# Side-chain swaps in a nanobody against a DUF4183 protein

The target is a DUF4183 domain-containing protein from Paenibacillaceae.

Target sequence: MIIPTVQRYFYITDSDIQGPQVIPATEFTGDGGGPISEFTNLGQNSYSNLYINGILQEGSIYNVSLNALTINPNGSTIFAGEPIILEIVQFSAQVFP

Starting nanobody, numbered sequentially along the chain: EVQLQASGGGLVQPGGSLRLSCAASGILSSASSTSWYRQAPGKQREVVATIFKNGRTAYQDSVEGRFTISRDMAKNTVYLQMNSLKPEDTAVYFCNAVVSDDSLLEYWGQGTQVTVSS

Structure prediction before any mutation:
Amino acid sequence: MIIPTVQRYFYITDSDIQGPQVIPATEFTGDGGGPISEFTNLGQNSYSNLYINGILQEGSIYNVSLNALTINPNGSTIFAGEPIILEIVQFSAQVFP
Amino acid sequence: EVQLQASGGGLVQPGGSLRLSCAASGILSSASSTSWYRQAPGKQREVVATIFKNGRTAYQDSVEGRFTISRDMAKNTVYLQMNSLKPEDTAVYFCNAVVSDDSLLEYWGQGTQVTVSS
């Protein structure tokens, strides 16, 4: 059986983002508004979705590591105050006898 | 290269208060965030409070309403005021600062022990 787990991470930039930006995981908060230290469910059996102002982004404009989200808007601007939501879905195999 | 120094831990009774200090000279004005972490014996280190560059704060649910993170930019110091302490708050507390630019730089302080017991 393949079981998904989902974590969501929330960030709001203080300034416009127009070029490459590294956003540390510590800048994000979790679903309950609590602090986080890293993107804990990132792994080989995971994928991510990035939403900027509620709009799903192409995978080519960002990269996720355990401790950072790297975004390159590629000619667009992410305006100050726009919410950025990173969703990471991780799959695990559960074997029952 | 260590620029963080945490202090202020100690032994306190349940319901008591402590104030932790983290000297962050040289990096506080550049930090995108500063955080307090704790690690209880046999457990993973966890973040309990973060203050962001713009002054916003975030708290782990178990400490919200009891702990307050703050900073004094003139003294380059970050504080954690811990009120209504419980035995489950017993841990080594660490401060951390993150400076983000083209690369991610993390700075860690040495821990300070907080023990809450009757």

All structures and binding effects here are computed, with nothing measured.

## 1. A58Y

With A58Y, binding is expected to fall far below that of the starting design. The binder's Ala58, in CDR2, rests against target Pro35, and the tyrosine version cannot be docked reliably. A large ring may not fit where a methyl group does.

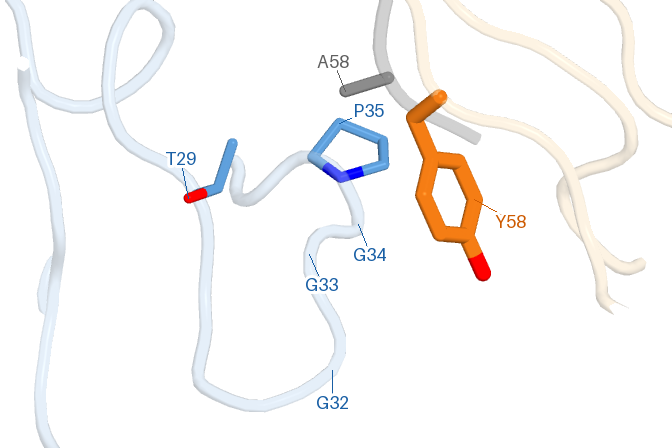
A58Y near target Thr29 and Gly32 to Pro35, with the old side chain gray, the new one orange and target residues blue. In every panel, a dashed line is a polar contact in that particular model; the text goes by what most predictions agree on, which may be fewer bonds.

## 2. Y59W and V98G

For Y59W with V98G, predicted affinity falls sharply, and the binding mode becomes uncertain. The binder's Tyr59 (CDR2) only grazes target Gly33 to Pro35, while its Val98 (CDR3) lies against target Pro24 and Thr26. Glycine removes that nonpolar surface, though the bulkier tryptophan could also be responsible.

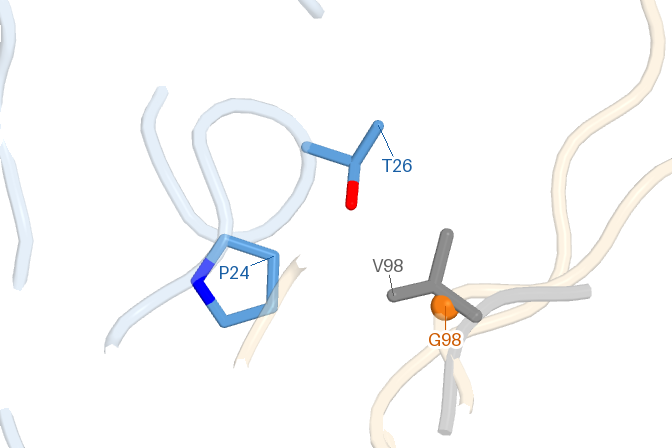
V98G laid onto the earlier pose, beside target Pro24 and Thr26.

## 3. S32N and T50M

Set against the starting design, S32N with T50M is predicted to be far inferior. The binder's Ser32 (CDR1) hydrogen-bonds to target Glu27, and its Thr50 (CDR2) skims target Thr26 and Pro35. No dependable complex emerges. Methionine may be too long, but the swaps cannot be separated.

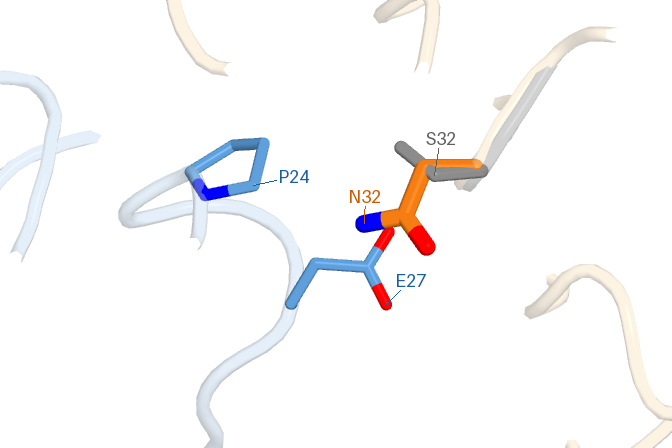
S32N laid onto the earlier pose, near target Pro24 and Glu27.

## 4. D101E and E106G

D101E with E106G versus the starting design: a large predicted advantage to the start. In the binder's CDR3, Asp101 just brushes target Val22, as Glu106 does target Asn67. Such faint contacts do not explain why this variant has no trustworthy placement.

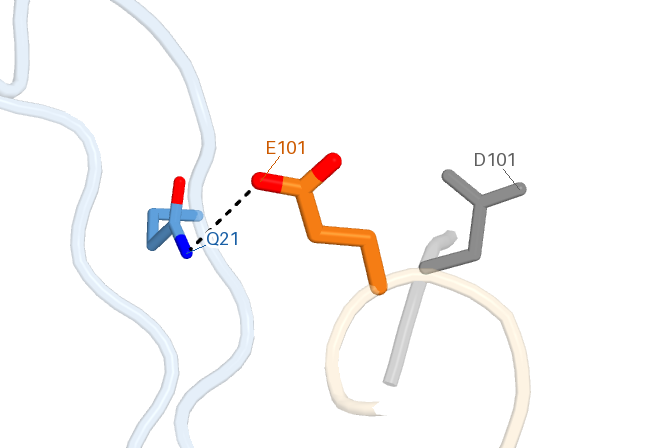
D101E near target Gln21.

## 5. S32N and F52R

Try S32N with F52R, and binding rises, per the model. The binder's Asn32 keeps the hydrogen bond to target Glu27 and adds close contact with it and with target Pro24. In CDR2, Phe52 lies against target Glu27 and Thr29, whereas Arg52 retains only Glu27. Binder Val98 also loses target Thr26.

The amide's longer reach and a positive charge beside a glutamate are both plausible benefits, so neither swap gets sole credit. This pair becomes the current lead.

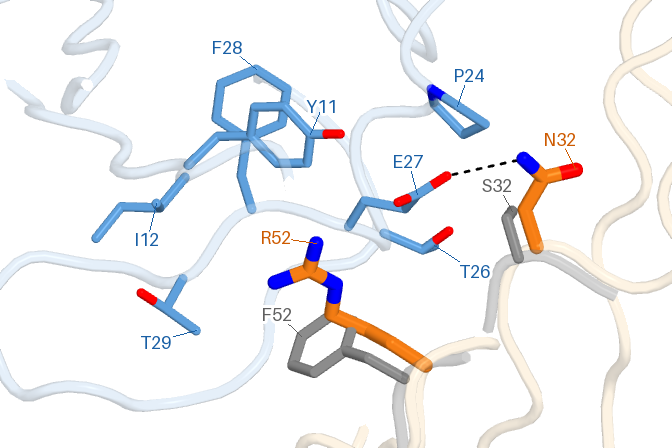
F52R and S32N among target Tyr11, Ile12, Pro24 and Thr26 to Thr29.

## 6. Y59F and L104A

In predicted binding, Y59F with L104A is a big step backward from the current lead, with no reliable docking. Binder Tyr59, at the fringe of target Gly33 to Pro35, loses only its hydroxyl. Binder Leu104 (CDR3) nestles against target Pro24 and Asn67, and alanine may be too short to replace it, although that swap is not isolated.

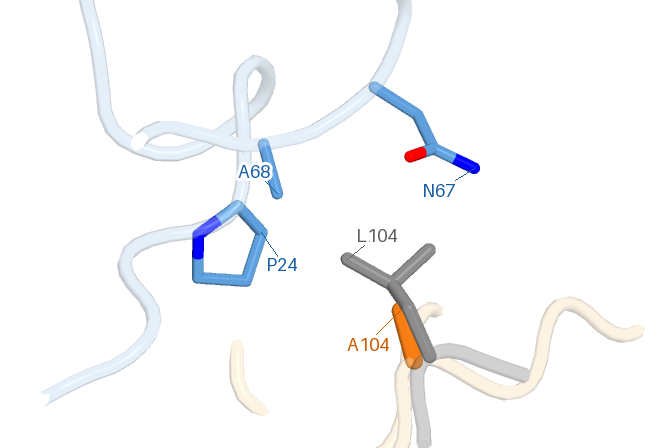
L104A laid onto the earlier pose, by target Pro24, Asn67 and Ala68.

## 7. S33A and L104H

With S33A and L104H, binding is expected to decrease greatly, and the complex is poorly defined. Alanine removes the hydroxyl with which binder Ser33 (CDR1) can hydrogen-bond to target Thr26. Histidine replaces the leucine beside target Pro24 and Asn67 with a polar ring. Either could be costly.

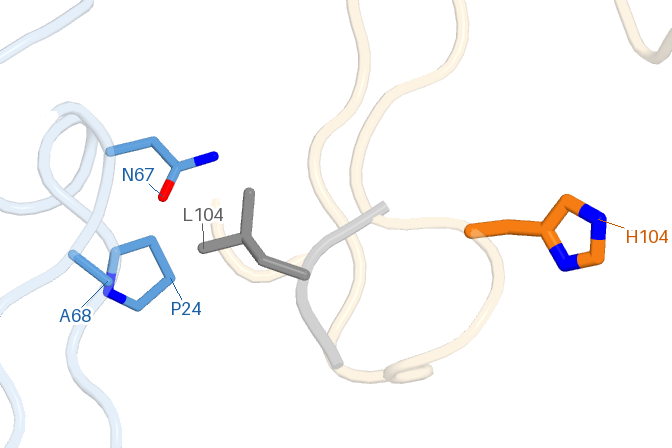
L104H laid onto the earlier pose, by target Pro24, Asn67 and Ala68.

## 8. L104V

For L104V, predicted affinity rises relative to the current lead. The binder's Val104 meets the same target residues as leucine, Pro24 and Asn67, so the contacts alone do not explain the gain. Perhaps valine stays hydrophobic enough for the proline ring while having less flexibility to lose on binding. L104V joins the current lead.

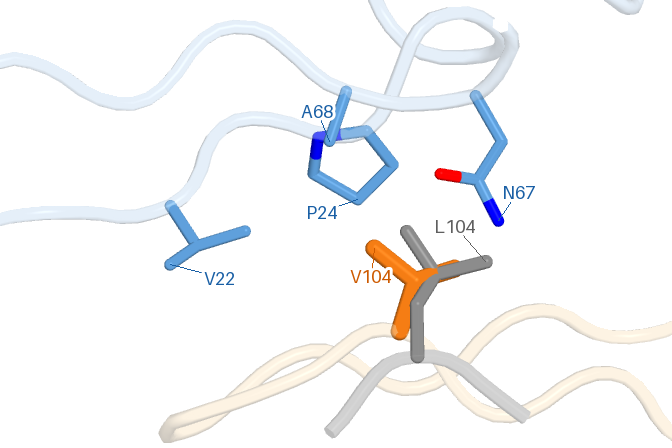
L104V with target Val22, Pro24, Asn67 and Ala68.

## 9. S33T

Set against the current lead, S33T is predicted to be far superior. The binder's Thr33 preserves serine's hydrogen bond to target Thr26 and now also fits snugly against that residue and target Glu27. Meanwhile, the salt bridge to target Asp14 passes from binder Arg56 to binder Arg52.

Threonine's extra methyl probably fills spare room without sacrificing the hydroxyl, and the new charge pairing may help. S33T is carried forward.

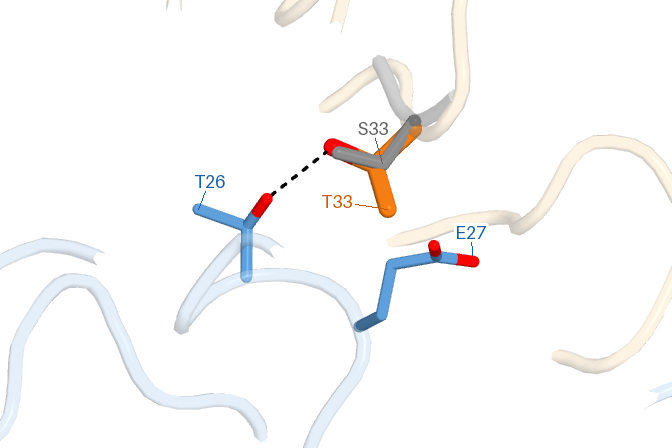
S33T beside target Thr26 and Glu27.

## 10. T33H

T33H versus the current lead: a large predicted advantage to the lead. No credible bound arrangement remains. Histidine can hydrogen-bond, but its ring is probably too large for the spot that binder Thr33 occupies against target Thr26 and Glu27.

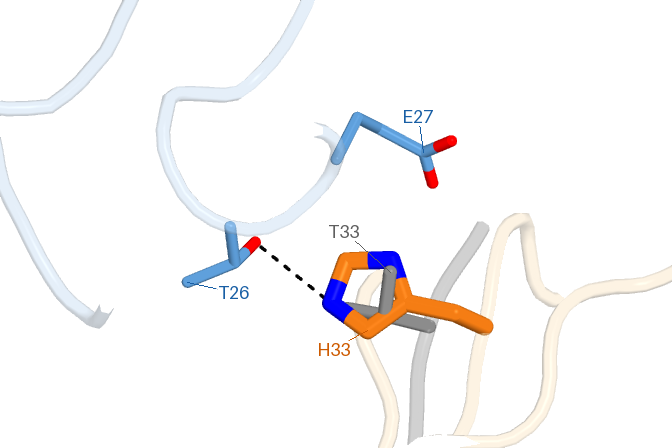
T33H beside target Thr26 and Glu27.

## 11. D101T

Try D101T, and modelled binding holds steady. Aspartate and threonine at this binder position both make only glancing contact with target Val22, so the negative charge seems dispensable. The current lead keeps Asp101.

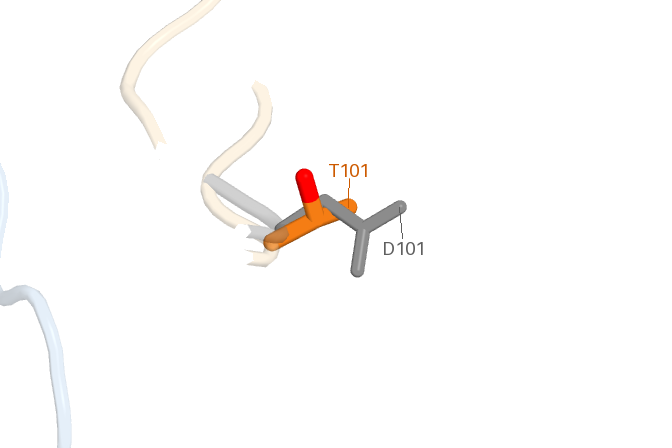
D101T, with no target residue close enough to draw.

## 12. A58Y and D102E

In predicted binding, A58Y with D102E is a major step backward, and the docking is unresolved. Binder Asp102 (CDR3) hardly reaches target Val22, while binder Ala58 sits on target Pro35. Variant 1 makes the tyrosine the likelier cause, though glutamate may contribute.

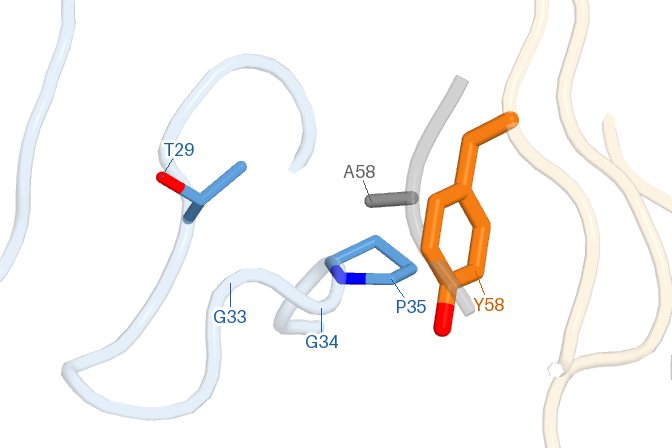
A58Y near target Thr29, Gly33, Gly34 and Pro35.

## 13. T50A and D101E

With T50A and D101E, binding is expected to decrease relative to the current lead. Binder Ala50 still grazes target Pro35 but no longer target Thr26, and binder Glu101 stays marginal to target Val22.

Elsewhere, binder Thr33 gains a hydrogen bond to the backbone of target Thr26 but loses its fit against target Glu27. Binder Arg52 settles against that glutamate and gives up its salt bridge to target Asp14. These indirect losses may explain the decline, whichever swap causes them.

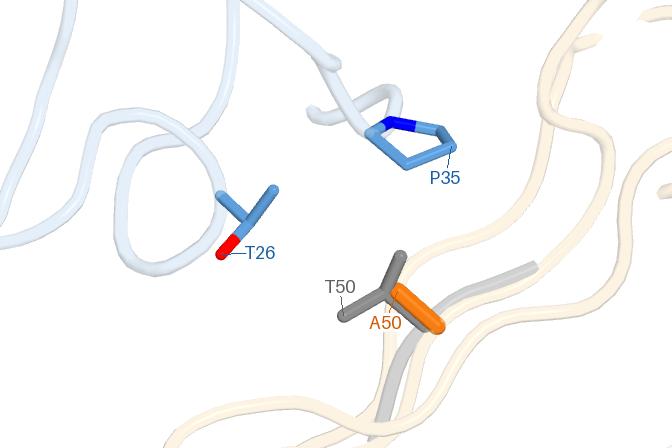
T50A near target Thr26 and Pro35.

## 14. T50R and V98E

For T50R with V98E, predicted affinity falls steeply, and no convincing complex forms. Binder position 50, lightly touching target Thr26 and Pro35, receives a long charged side chain. Binder position 98 trades nonpolar contact with target Pro24 and Thr26 for a carboxylate. Crowding or the cost of burying charge could be responsible.

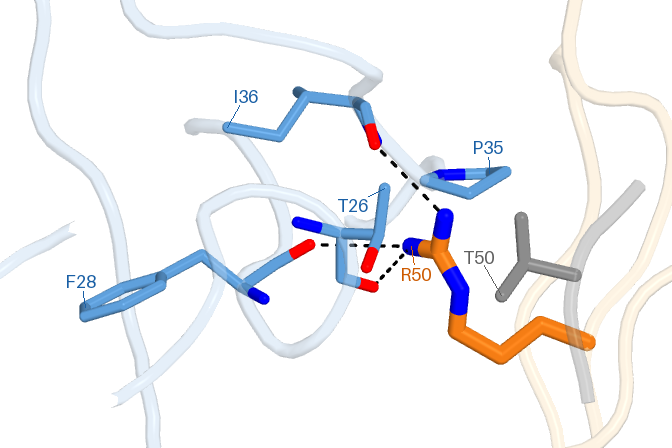
T50R among target Thr26, Phe28, Pro35 and Ile36.

## 15. T33V

Set against the current lead, T33V is predicted to be inferior. Valine has nearly threonine's shape and still lies against target Thr26 and Glu27, but the hydrogen bond is gone. Binder Thr50 gains firmer contact with target Pro35, while binder Asn32, Val98 and Val104 lose target Pro24, Thr26 and Asn67, respectively. The hydroxyl may therefore help seat the neighboring residues too.

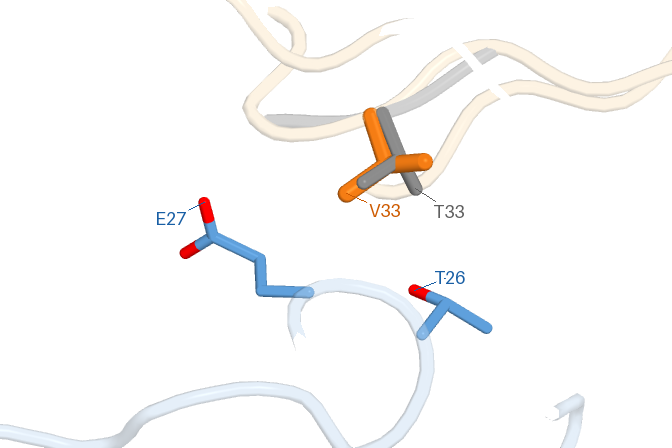
T33V beside target Thr26 and Glu27.

## 16. A58Y

A58Y alone versus the current lead: a large predicted advantage to the lead. This time the binder's Tyr58 can be placed, touching target Gly33 as well as alanine's partner, Pro35. The added contact does not explain the loss. Possibly the ring can be accommodated against this glycine-rich loop only with strain.

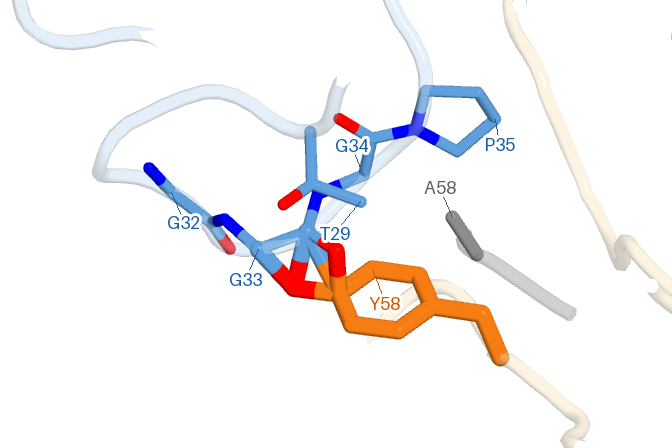
A58Y near target Thr29 and Gly32 to Pro35.

## 17. R52E and S100Y

Try R52E with S100Y, and modelled binding drops heavily, leaving no secure placement. In the current lead, binder Arg52 leans on target Tyr11, hydrogen-bonds to the backbone of target Ile12, and forms salt bridges with target Asp14 and Glu27. Glutamate would be expected to repel those acids.

Binder Ser100 (CDR3) hydrogen-bonds to the backbone of target Val22 and touches target Pro24, where tyrosine may be too bulky. Both swaps remain suspects.

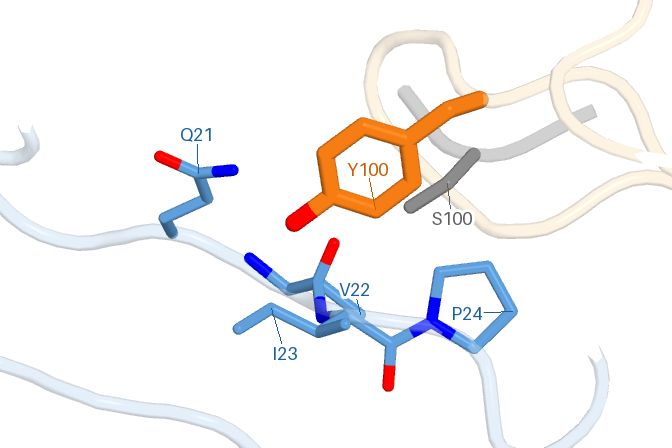
S100Y laid onto the earlier pose, along target Gln21 to Pro24.

## 18. S100G

In predicted binding, S100G is neither a gain nor a loss. Glycine drops the hydrogen bond to target Val22 and only skims target Pro24, so the serine's contacts apparently contribute little overall. The current lead keeps Ser100.

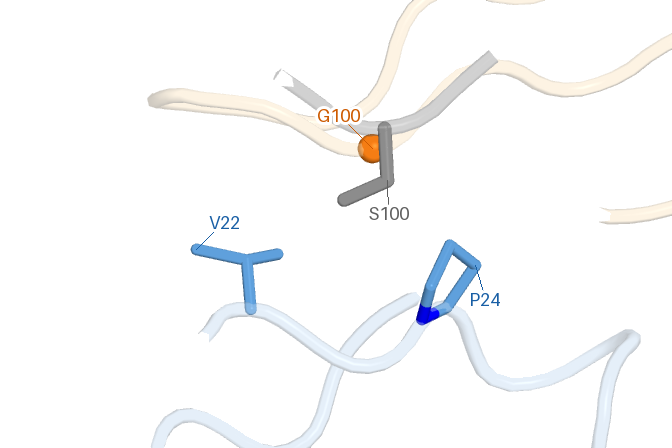
S100G near target Val22 and Pro24.

## What the target wants

The best design is variant 9, carrying S32N, S33T, F52R and L104V. It is predicted to bind far better than the start, with a confidently modelled interface.

Final sequence: EVQLQASGGGLVQPGGSLRLSCAASGILSSANTTSWYRQAPGKQREVVATIRKNGRTAYQDSVEGRFTISRDMAKNTVYLQMNSLKPEDTAVYFCNAVVSDDSVLEYWGQGTQVTVSS

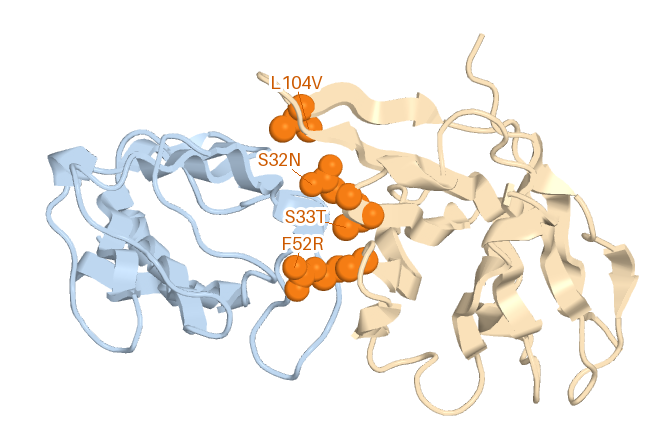
The final complex, with the target pale blue, the binder pale orange and side chains that differ from the start as orange spheres.

The predictions favor a small, branched side chain with a hydroxyl at binder position 33, facing target Thr26 and Glu27. Threonine beats serine, valine and histidine there. They also favor binder Asn32 and Arg52 as a pair, with the amide bonding to target Glu27 and the positive charge bridging target Asp14 and Glu27. Binder Asn54 also hydrogen-bonds to that aspartate, though it is never varied.

Around target Pro24, compact hydrophobic residues look best, namely valine at binder positions 98 and 104. Binder Ala58 suits target Pro35, while the untested framework residues Val47 and Tyr37 cover target Pro35 to Ser37. Binder positions 100 and 101 tolerate glycine and threonine, respectively.

The clearest swaps to avoid, by these predictions, are tyrosine at binder position 58 and a ring or a lost hydroxyl at 33. Paired swaps also argue, less firmly, against an acid at 52, any of the tried replacements for Thr50, and losing the branched nonpolar side chains at 98 and 104.